# Side-chain substitutions in a minibinder against a SURF1-like protein

A surface that mixes hydrophobic side chains with threonines, glycines and accessible backbone poses a double problem: a binder must cover the nonpolar groups while leaving the polar ones with hydrogen-bond partners or water. The target, a SURF1-like protein from Chitinibacteraceae, presented such a site across its strands and loops.

Target sequence, possibly a single domain of the protein: MGLLVLLTVCLGAWQAARALYKQSLADQYAERIAEPALLWGTGTQPPLYRRLQLVGQWLPQYTLYLDHRDFDGANGYEVITPFRLVDGSLVLVNRGWKMQAAHELPPTAAPMVEAMPWPRFFELAQTPPQGRVFQNITASRFADWSGLAQPQWFARQRSGGDSLILDATEPDFNPMRHVGYMLTWWGMSIAGIFLWRKFRQQQEQQLRQEARKHGA

Starting minibinder, 63 residues: GFKMDKNEIYVLLNKDGKAIAVVIEADKSGKRVKVSQDKKYNLGEEVRAKDGEIITAKEFLAR

In silico complex, binder last:
Amino acid sequence: MGLLVLLTVCLGAWQAARALYKQSLADQYAERIAEPALLWGTGTQPPLYRRLQLVGQWLPQYTLYLDHRDFDGANGYEVITPFRLVDGSLVLVNRGWKMQAAHELPPTAAPMVEAMPWPRFFELAQTPPQGRVFQNITASRFADWSGLAQPQWFARQRSGGDSLILDATEPDFNPMRHVGYMLTWWGMSIAGIFLWRKFRQQQEQQLRQEARKHGA
Amino acid sequence: GFKMDKNEIYVLLNKDGKAIAVVIEADKSGKRVKVSQDKKYNLGEEVRAKDGEIITAKEFLAR
């Protein structure tokens, strides 16, 4: 009984910590998307999710496509184009989604973007790119493929005169699933303590009844 | 002297003529500017700029 109560208390505490962490991320995200766009022209990593107006030039000749990307039930490409910042450094910009057969327009104006973490993915083995088509991209894979310097950070486009469907996916910072699990684990702990108290109370009543029968 | 056009984006140059930061705010004289973050400067750090160290991004990219 004691080990099970301890385990469920600890699991609840871990879920509470996850909920607080998620809430902290949600607060940071809300603050960063509410701020006006900053002008940004260097390879220094901006605050994640910060809205930025890039300063520099597109390199459309190095556009690549991420395959097997679903939008609204259709399979297509995410279009990735490097942007050379004024300090000479590179950033990879996810310009948005298109159907495979569709042609994207060349990028025109320097974009407004949101700084993003690099995409996370799982691969059993790296699939080599076929021409400009990749399954997944990293800074080093881009540099090896393009012959350019490694991009310093990653972004998604938030505005601009493109023919692409912009990535509107919100990060999942919702803490409520973790709050629910926390309540479940701590509910089990409370039930366990209650049952333990009733079991001890029943034992005490039995011992008192035994004592009365023997005239002790 | 230097007068910033509010419709233009400006960059800060080093002594070699390379852009090292983007100007995000300037005082009325253009001699004290706040810049985007880089290796030398924190975001919003105020930097004293000399004549010729600040040009438009348009002019810089045309080089």
């Amino acid at each position: 009984m004691g080990l099970l109560v301890l385990l469920t208390v600890c699991l609840g505490a871990w879920q509470a910590a996850r909920a607080l962490y998620k809430q902290s991320l949600a607060d940071q995200y809300a603050e960063r998307i509410a701020e006006p766009a900053l002008l940004w022209g260097t390879g220094t990593q901006p605050p994640l999710y910060r809205r930025l107006q890039l300063v520099g030039q597109w390199l459309p000749q190095y556009t690549l496509y991420l395959d097997h990307r679903d939008f609204d039930g259709a399979n297509g490409y995410e279009v990735i184009t490097p942007f050379r910042l004024v300090d000479g450094s590179l950033v990879l910009v996810n310009r948005g989604w298109k159907m495979q057969a569709a042609h994207e327009l060349p990028p025109t104006a320097a974009p407004m973007v949101e700084a993003m973490p690099w995409p996370r993915f799982f691969e059993l083995a790296q699939t080599p790119p076929q021409g400009r088509v990749f399954q997944n991209i990293t800074a080093s894979r881009f540099a090896d493929w393009s012959g350019l310097a490694q991009p310093q950070w990653f972004a998604r486009q938030r505005s601009g005169g493109d023919s692409l469907i912009l990535d509107a996916t919100e990060p999942d910072f919702n803490p409520m699933r973790h709050v629910g699990y926390m309540l479940t684990w701590w509910g089990m702990s409370i039930a366990g303590i209650f049952l333990w108290r009733k079991f001890r109370q029943q034992q005490e009543q039995q011992l008192r009844q035994e004592a009365r029968k023997h005239g002790a | 002297g230097f007068k910033m056009d509010k419709n233009e984006i400006y960059v800060l140059l080093n002594k070699d003529g390379k852009a090292i930061a983007v100007v995000i705010e300037a005082d009325k004289s253009g001699k004290r500017v706040k810049v985007s973050q880089d290796k030398k400067y924190n975001l919003g750090e105020e930097v004293r700029a000399k004549d010729g160290e600040i040009i438009t991004a348009k002019e810089f990219l045309a080089r």

All structures and outcomes described here were predicted by computation, and none was measured in the laboratory.

In the starting model, binder I9 and V22 lay against target L39 and V55, while binder V11, A19 and F60 gathered around target V86. Binder loop residues Q37, D38 and L43 covered the target stretch from L38 to T44, and binder L61 met target G56 and Q57. Each variant was made from, and compared with, the best design so far, called the reference.

Variant 1. L61V ranked far lower than the starting design. Leucine at this position in the binder's helix had rested against target G56 and Q57, and with valine the binder could not be placed reliably. Valine is shorter and its β-branched side chain is less suited to a helix, so lost reach or a less stable helix may have been responsible. L61 was kept.

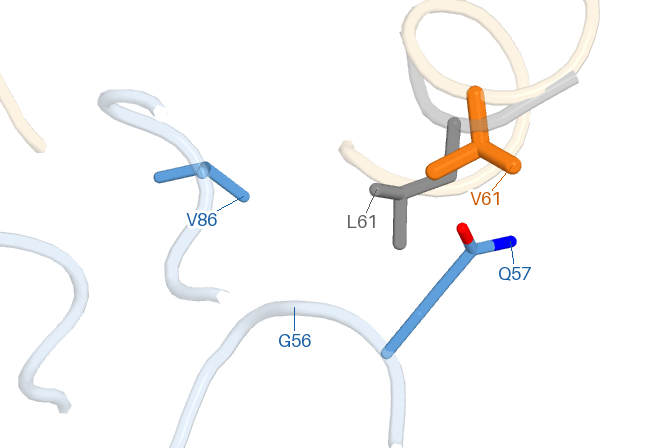
L61V on the reference pose near target G56, Q57 and V86, with the old side chain gray, the new one orange and target residues blue. Each close-up shows one of several predicted models, with close polar atoms joined by dashes; the text counts only contacts that most of the models share.

Variant 2. K39R left the predicted affinity about the same. The binder's loop lysine had only grazed target T44, whereas arginine formed a hydrogen bond to it involving backbone. Both side chains are long and positive, and a hydrogen bond at the edge of an interface may do little more than replace one to water. The substitution was not carried forward.

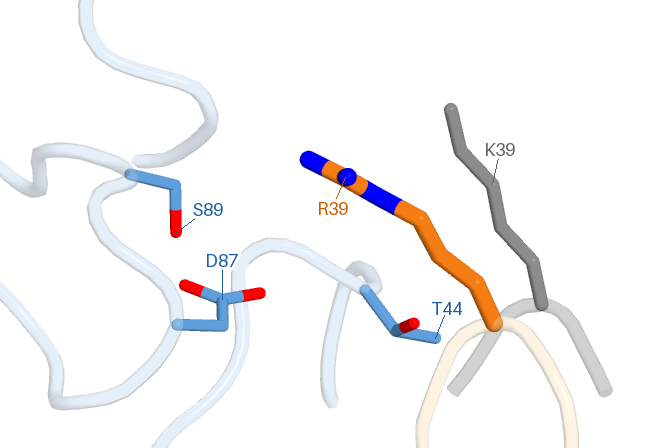
K39R with target T44, D87 and S89.

Variant 3. With A21L, Q37Y and F60W together, predicted affinity fell sharply. Binder A21 had been in marginal contact with target T42, binder Q37 had lain against target W40 and T44 with a backbone hydrogen bond to T42, and binder F60 had covered target V86. The variant had no dependable binding geometry. All three substitutions added bulk, which suggests crowding, but none could be blamed individually.

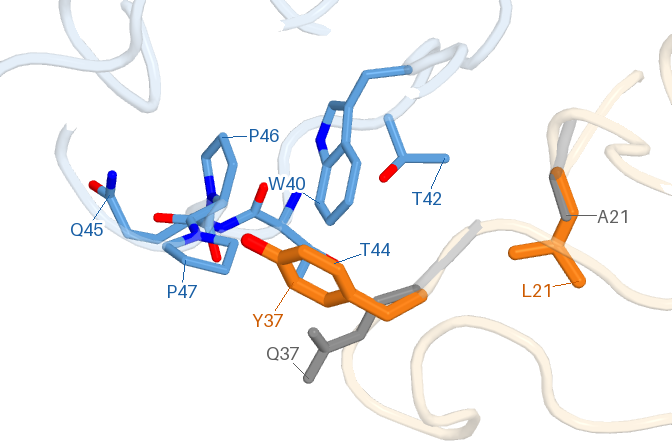
Q37Y and A21L on the reference pose, near target W40, T42 and T44.

Variant 4. The combination of I9M, V22L and D38H ranked far below the reference. Binder I9 and V22 had shared target L39 and V55, with V22 also reaching target G41, while binder D38 had touched target T42. The new complex was too uncertain for its contacts to be read. Replacing two β-branched residues may have spoiled the hydrophobic fit, although the histidine could equally have contributed.

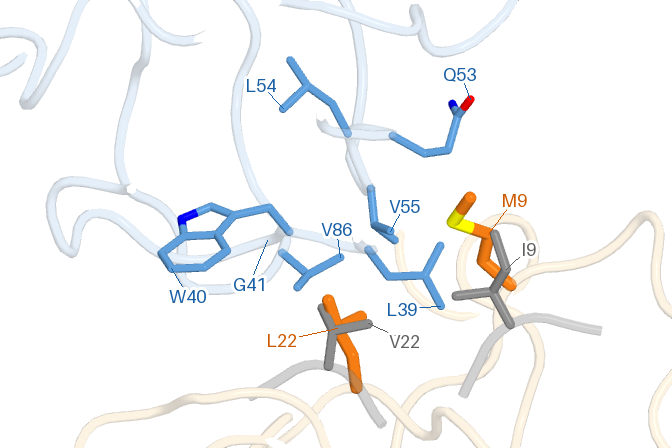
V22L and I9M with target residues including L39, G41 and V55.

Variant 5. Q37G, F60Y and L61D lowered predicted affinity greatly, and no convincing pose emerged. Glycine removed the binder side chain that had met target W40 and T44, tyrosine added a hydroxyl to the ring beside target V86, and aspartate put a charge where leucine had covered target G56 and Q57. Each was a plausible cost, and the starting design remained the reference.

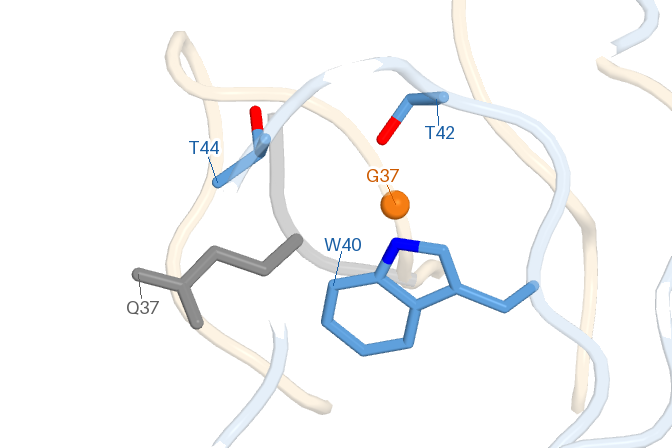
Q37G on the reference pose, beside target W40, T42 and T44.

Variant 6. D38S ranked far higher and became the new reference. This binder loop residue contacted target T42 both before and after, so the contacts alone did not explain the gain. One possibility is that aspartate paid heavily for shedding water next to an uncharged partner, whereas the small, neutral serine could sit there more cheaply. A change in the loop's preferred shape is another.

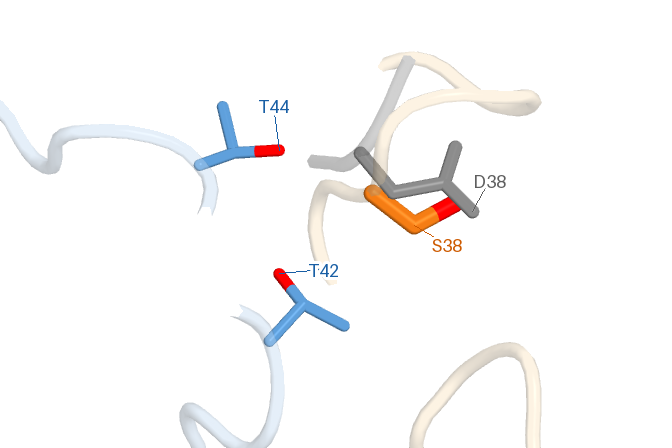
D38S beside target T42 and T44.

Variant 7. Predicted affinity rose with G1M, Q37K and L43Y, and all three were carried forward. Binder position 1 had no lasting contact with the target in either form. Binder K37 preserved the glutamine's packing against target W40 and T44 and its backbone hydrogen bond to target T42. Binder Y43 kept the leucine's contact with target L38, extended to target W40 and hydrogen-bonded to the backbone of target L39. A ring bearing a hydroxyl suits such a mixed surface, making tyrosine an attractive explanation, but it was never tested alone.

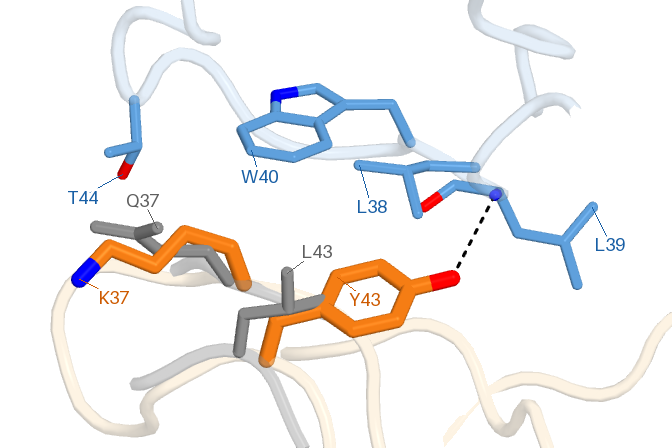
Q37K and L43Y with target L38, L39, W40 and T44.

Variant 8. M1G, which restored the binder's original first residue, ranked higher and gave the next reference. Neither methionine nor glycine engaged the target steadily, so the interface offered no explanation. The result did clarify the previous variant: the gain there had not needed methionine, and could be assigned to Q37K and L43Y as a pair.

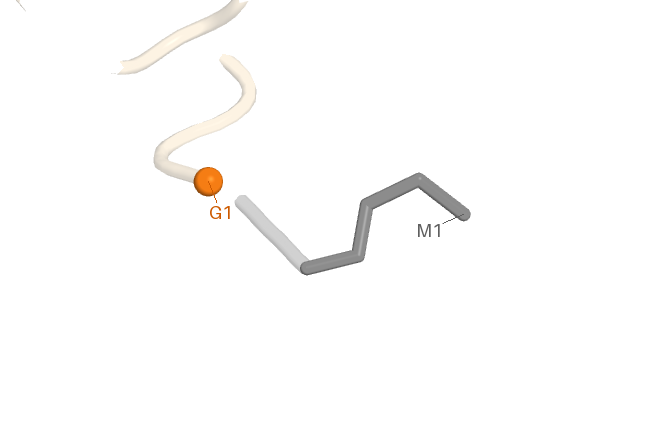
M1G with the earlier binder laid onto the new pose and no target residue close enough to draw.

Variant 9. V11M produced a large fall in predicted affinity. The valine, on the binder's first strand, had contacted target V86, and methionine still did. Keeping a contact evidently did not guarantee a good fit. The longer, more flexible methionine may have disturbed the neighbouring binder side chains or supported the strand less well, and V11 was retained.

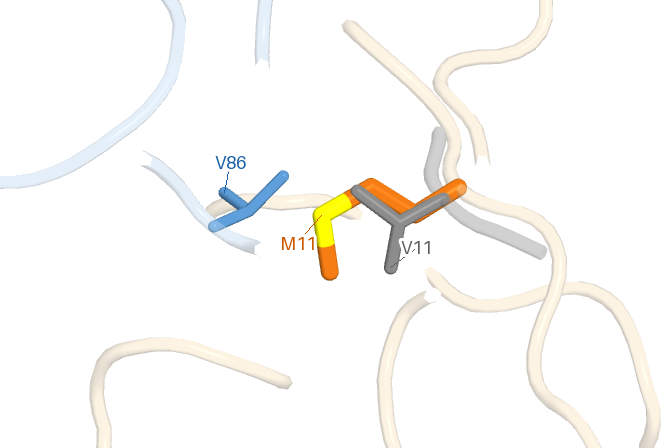
V11M beside target V86.

Variant 10. A design carrying A19F, S36V and L61N ranked far lower. In the reference, binder A19 had sat against target V86, binder S36 had skimmed target L39 and G41, and binder L61 had met target G56. The variant could not be positioned with confidence. A bulky ring in place of a methyl group, a branched loop residue and a polar replacement for leucine were all possible causes, and none was kept.

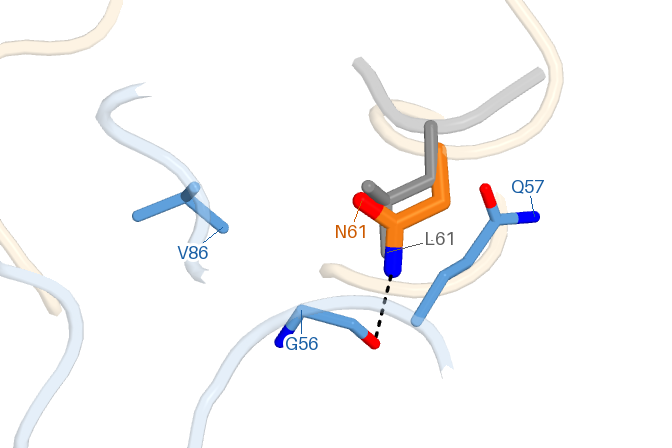
L61N with target G56, Q57 and V86.

Variant 11. G52Y made no appreciable difference to the ranking. This binder loop position formed no persistent target contact as either glycine or tyrosine. Even a large increase in size was tolerated here, presumably because the ring lay away from the interface, and the reference stayed as it was.

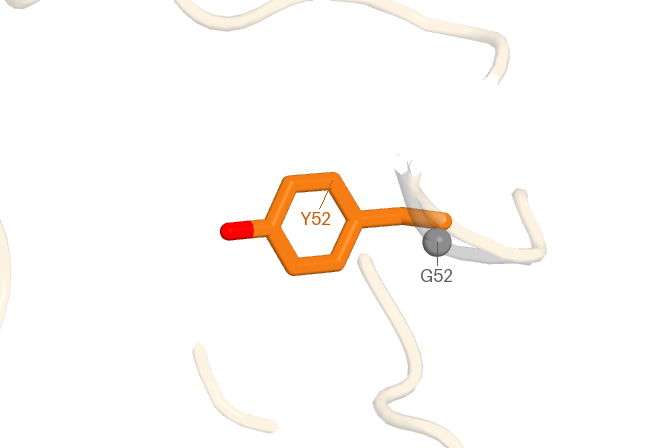
G52Y in a binder loop, with no target residue near enough to show.

Variant 12. S36V on its own sent predicted affinity steeply down. Where the binder's serine had only brushed target L39 and G41, valine pressed against target L39 and W40. Meanwhile, binder Y43 lost both its contact with target W40 and its hydrogen bond to the backbone of target L39. The valine appears to have gained its packing by displacing a more valuable interaction, and S36 stayed. This substitution could have accounted for the fall in variant 10, though that does not clear the other two.

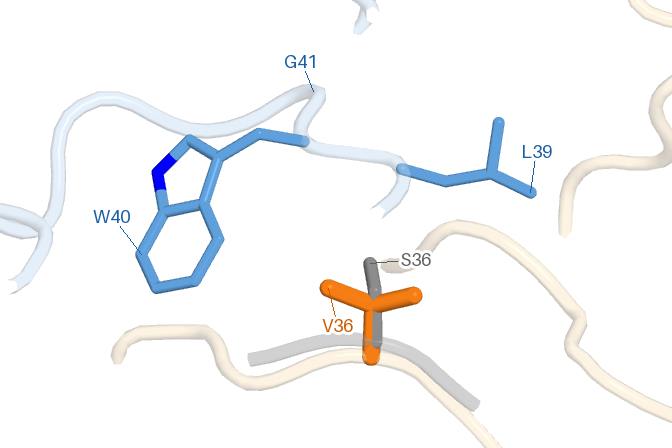
S36V with target L39, W40 and G41.

Variant 13. V22N ranked far beneath the reference and was set aside. From the binder's second strand, valine had bridged target L39 and V55, whereas the asparagine variant gave no trustworthy pose. The two residues are similar in size, so polarity was a likely cause: an amide would find no hydrogen-bond partner in those aliphatic side chains. Asparagine is also a poorer strand former.

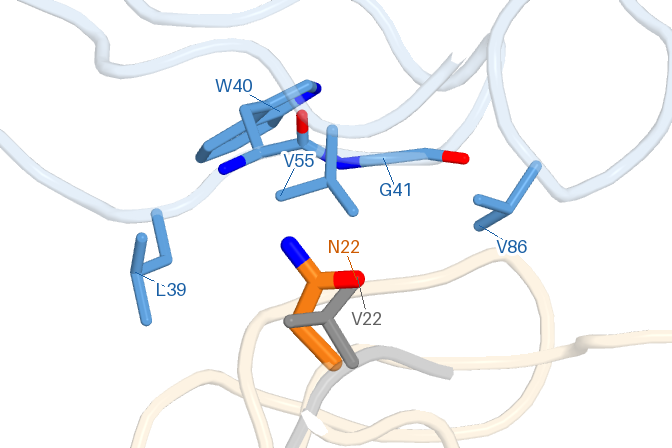
V22N on the reference pose, near target L39, G41 and V55.

Variant 14. Predicted affinity fell with A57M. Alanine in the binder's helix had scarcely reached target V55, while methionine lay against target G56 and V86. At the same time, binder F60 lost target V86 and binder L61 lost target G56. The longer side chain seems to have competed for surface that its neighbours already covered, and alanine was retained.

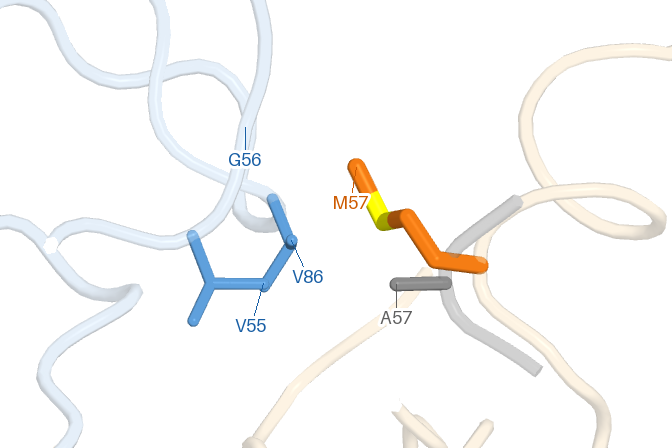
A57M with target V55, G56 and V86.

Variant 15. Together, I9V, V23M and F60Y ranked lower and were not adopted. Each binder position kept its partner: residue 9 against target V55, residue 23 faintly touching target L39, and residue 60 against target V86. Elsewhere, the backbone of target L39 lost its hydrogen bond with binder Y43 and gained one with binder S36. That exchange may reflect a less favorable seating of the binder, but it could not be traced to one substitution.

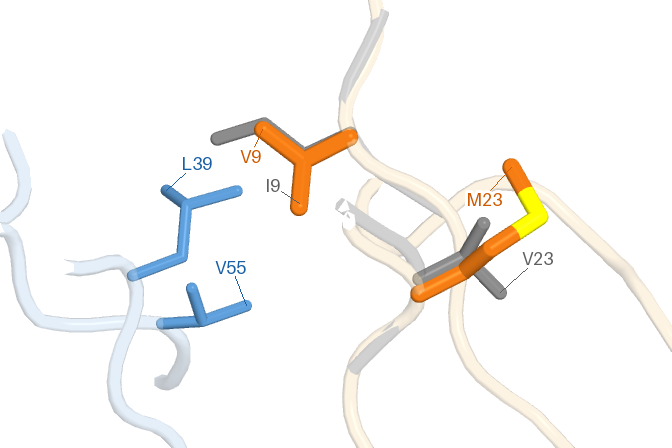
I9V and V23M beside target L39 and V55.

Variant 16. K37M, Y43R and L61A brought a large drop in predicted affinity, leaving the reference unchanged. Binder M37 kept the lysine's contacts, including the backbone hydrogen bond to target T42. Binder R43 still met target L38, but lacked the tyrosine's interactions with target W40 and L39 and placed a positive charge near target R50. Binder A61 touched target Q57 instead of G56, and binder I9 gained contact with target L39. Lost aromatic packing and charge repulsion at position 43 offer a reasonable explanation, although the other substitutions may have contributed.

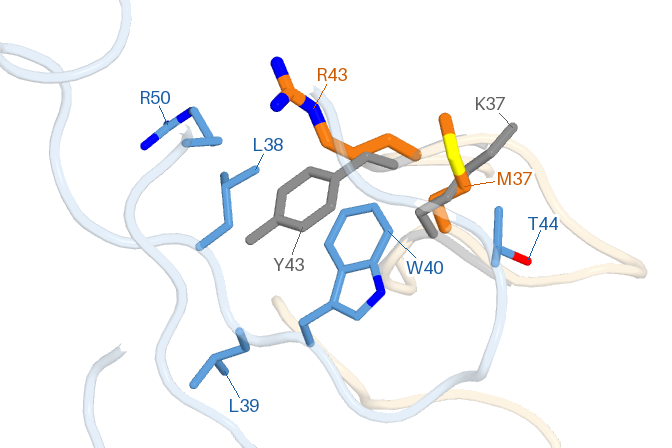
K37M and Y43R with target L38, L39, W40, T44 and R50.

The best design overall was variant 8, which carried Q37K, D38S and L43Y. It ranked far higher than the start, and its interface was predicted with confidence.

Final sequence: GFKMDKNEIYVLLNKDGKAIAVVIEADKSGKRVKVSKSKKYNYGEEVRAKDGEIITAKEFLAR

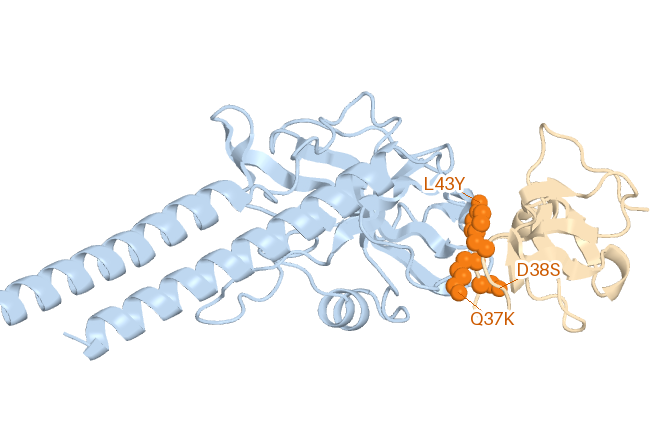
The final complex, with the target pale blue, the binder pale orange and the side chains that differ from the start as orange spheres.

For this target, the predictions favored closely fitted hydrophobic side chains over the nonpolar surface. Binder V22 covered target L39 and V55 with help from I9 at V55, binder V11, A19 and F60 surrounded target V86, and binder L61 reached target G56. The evidence was most direct for valine at binder positions 11 and 22 and leucine at 61, since positions 9, 19 and 60 changed only in combinations.

Along target L38 to T44, the predictions favored a small, neutral serine at binder position 38, and lysine at 37 paired with tyrosine at 43, whose side chain could pack against target W40 while reaching the backbone of L39. They argued against aspartate beside target T42, a polar residue at binder position 22, methionine at 11 and, less certainly, positive charge near target R50. They also favored keeping binder positions 36 and 57 small, because larger side chains there made new contacts at their neighbours' expense.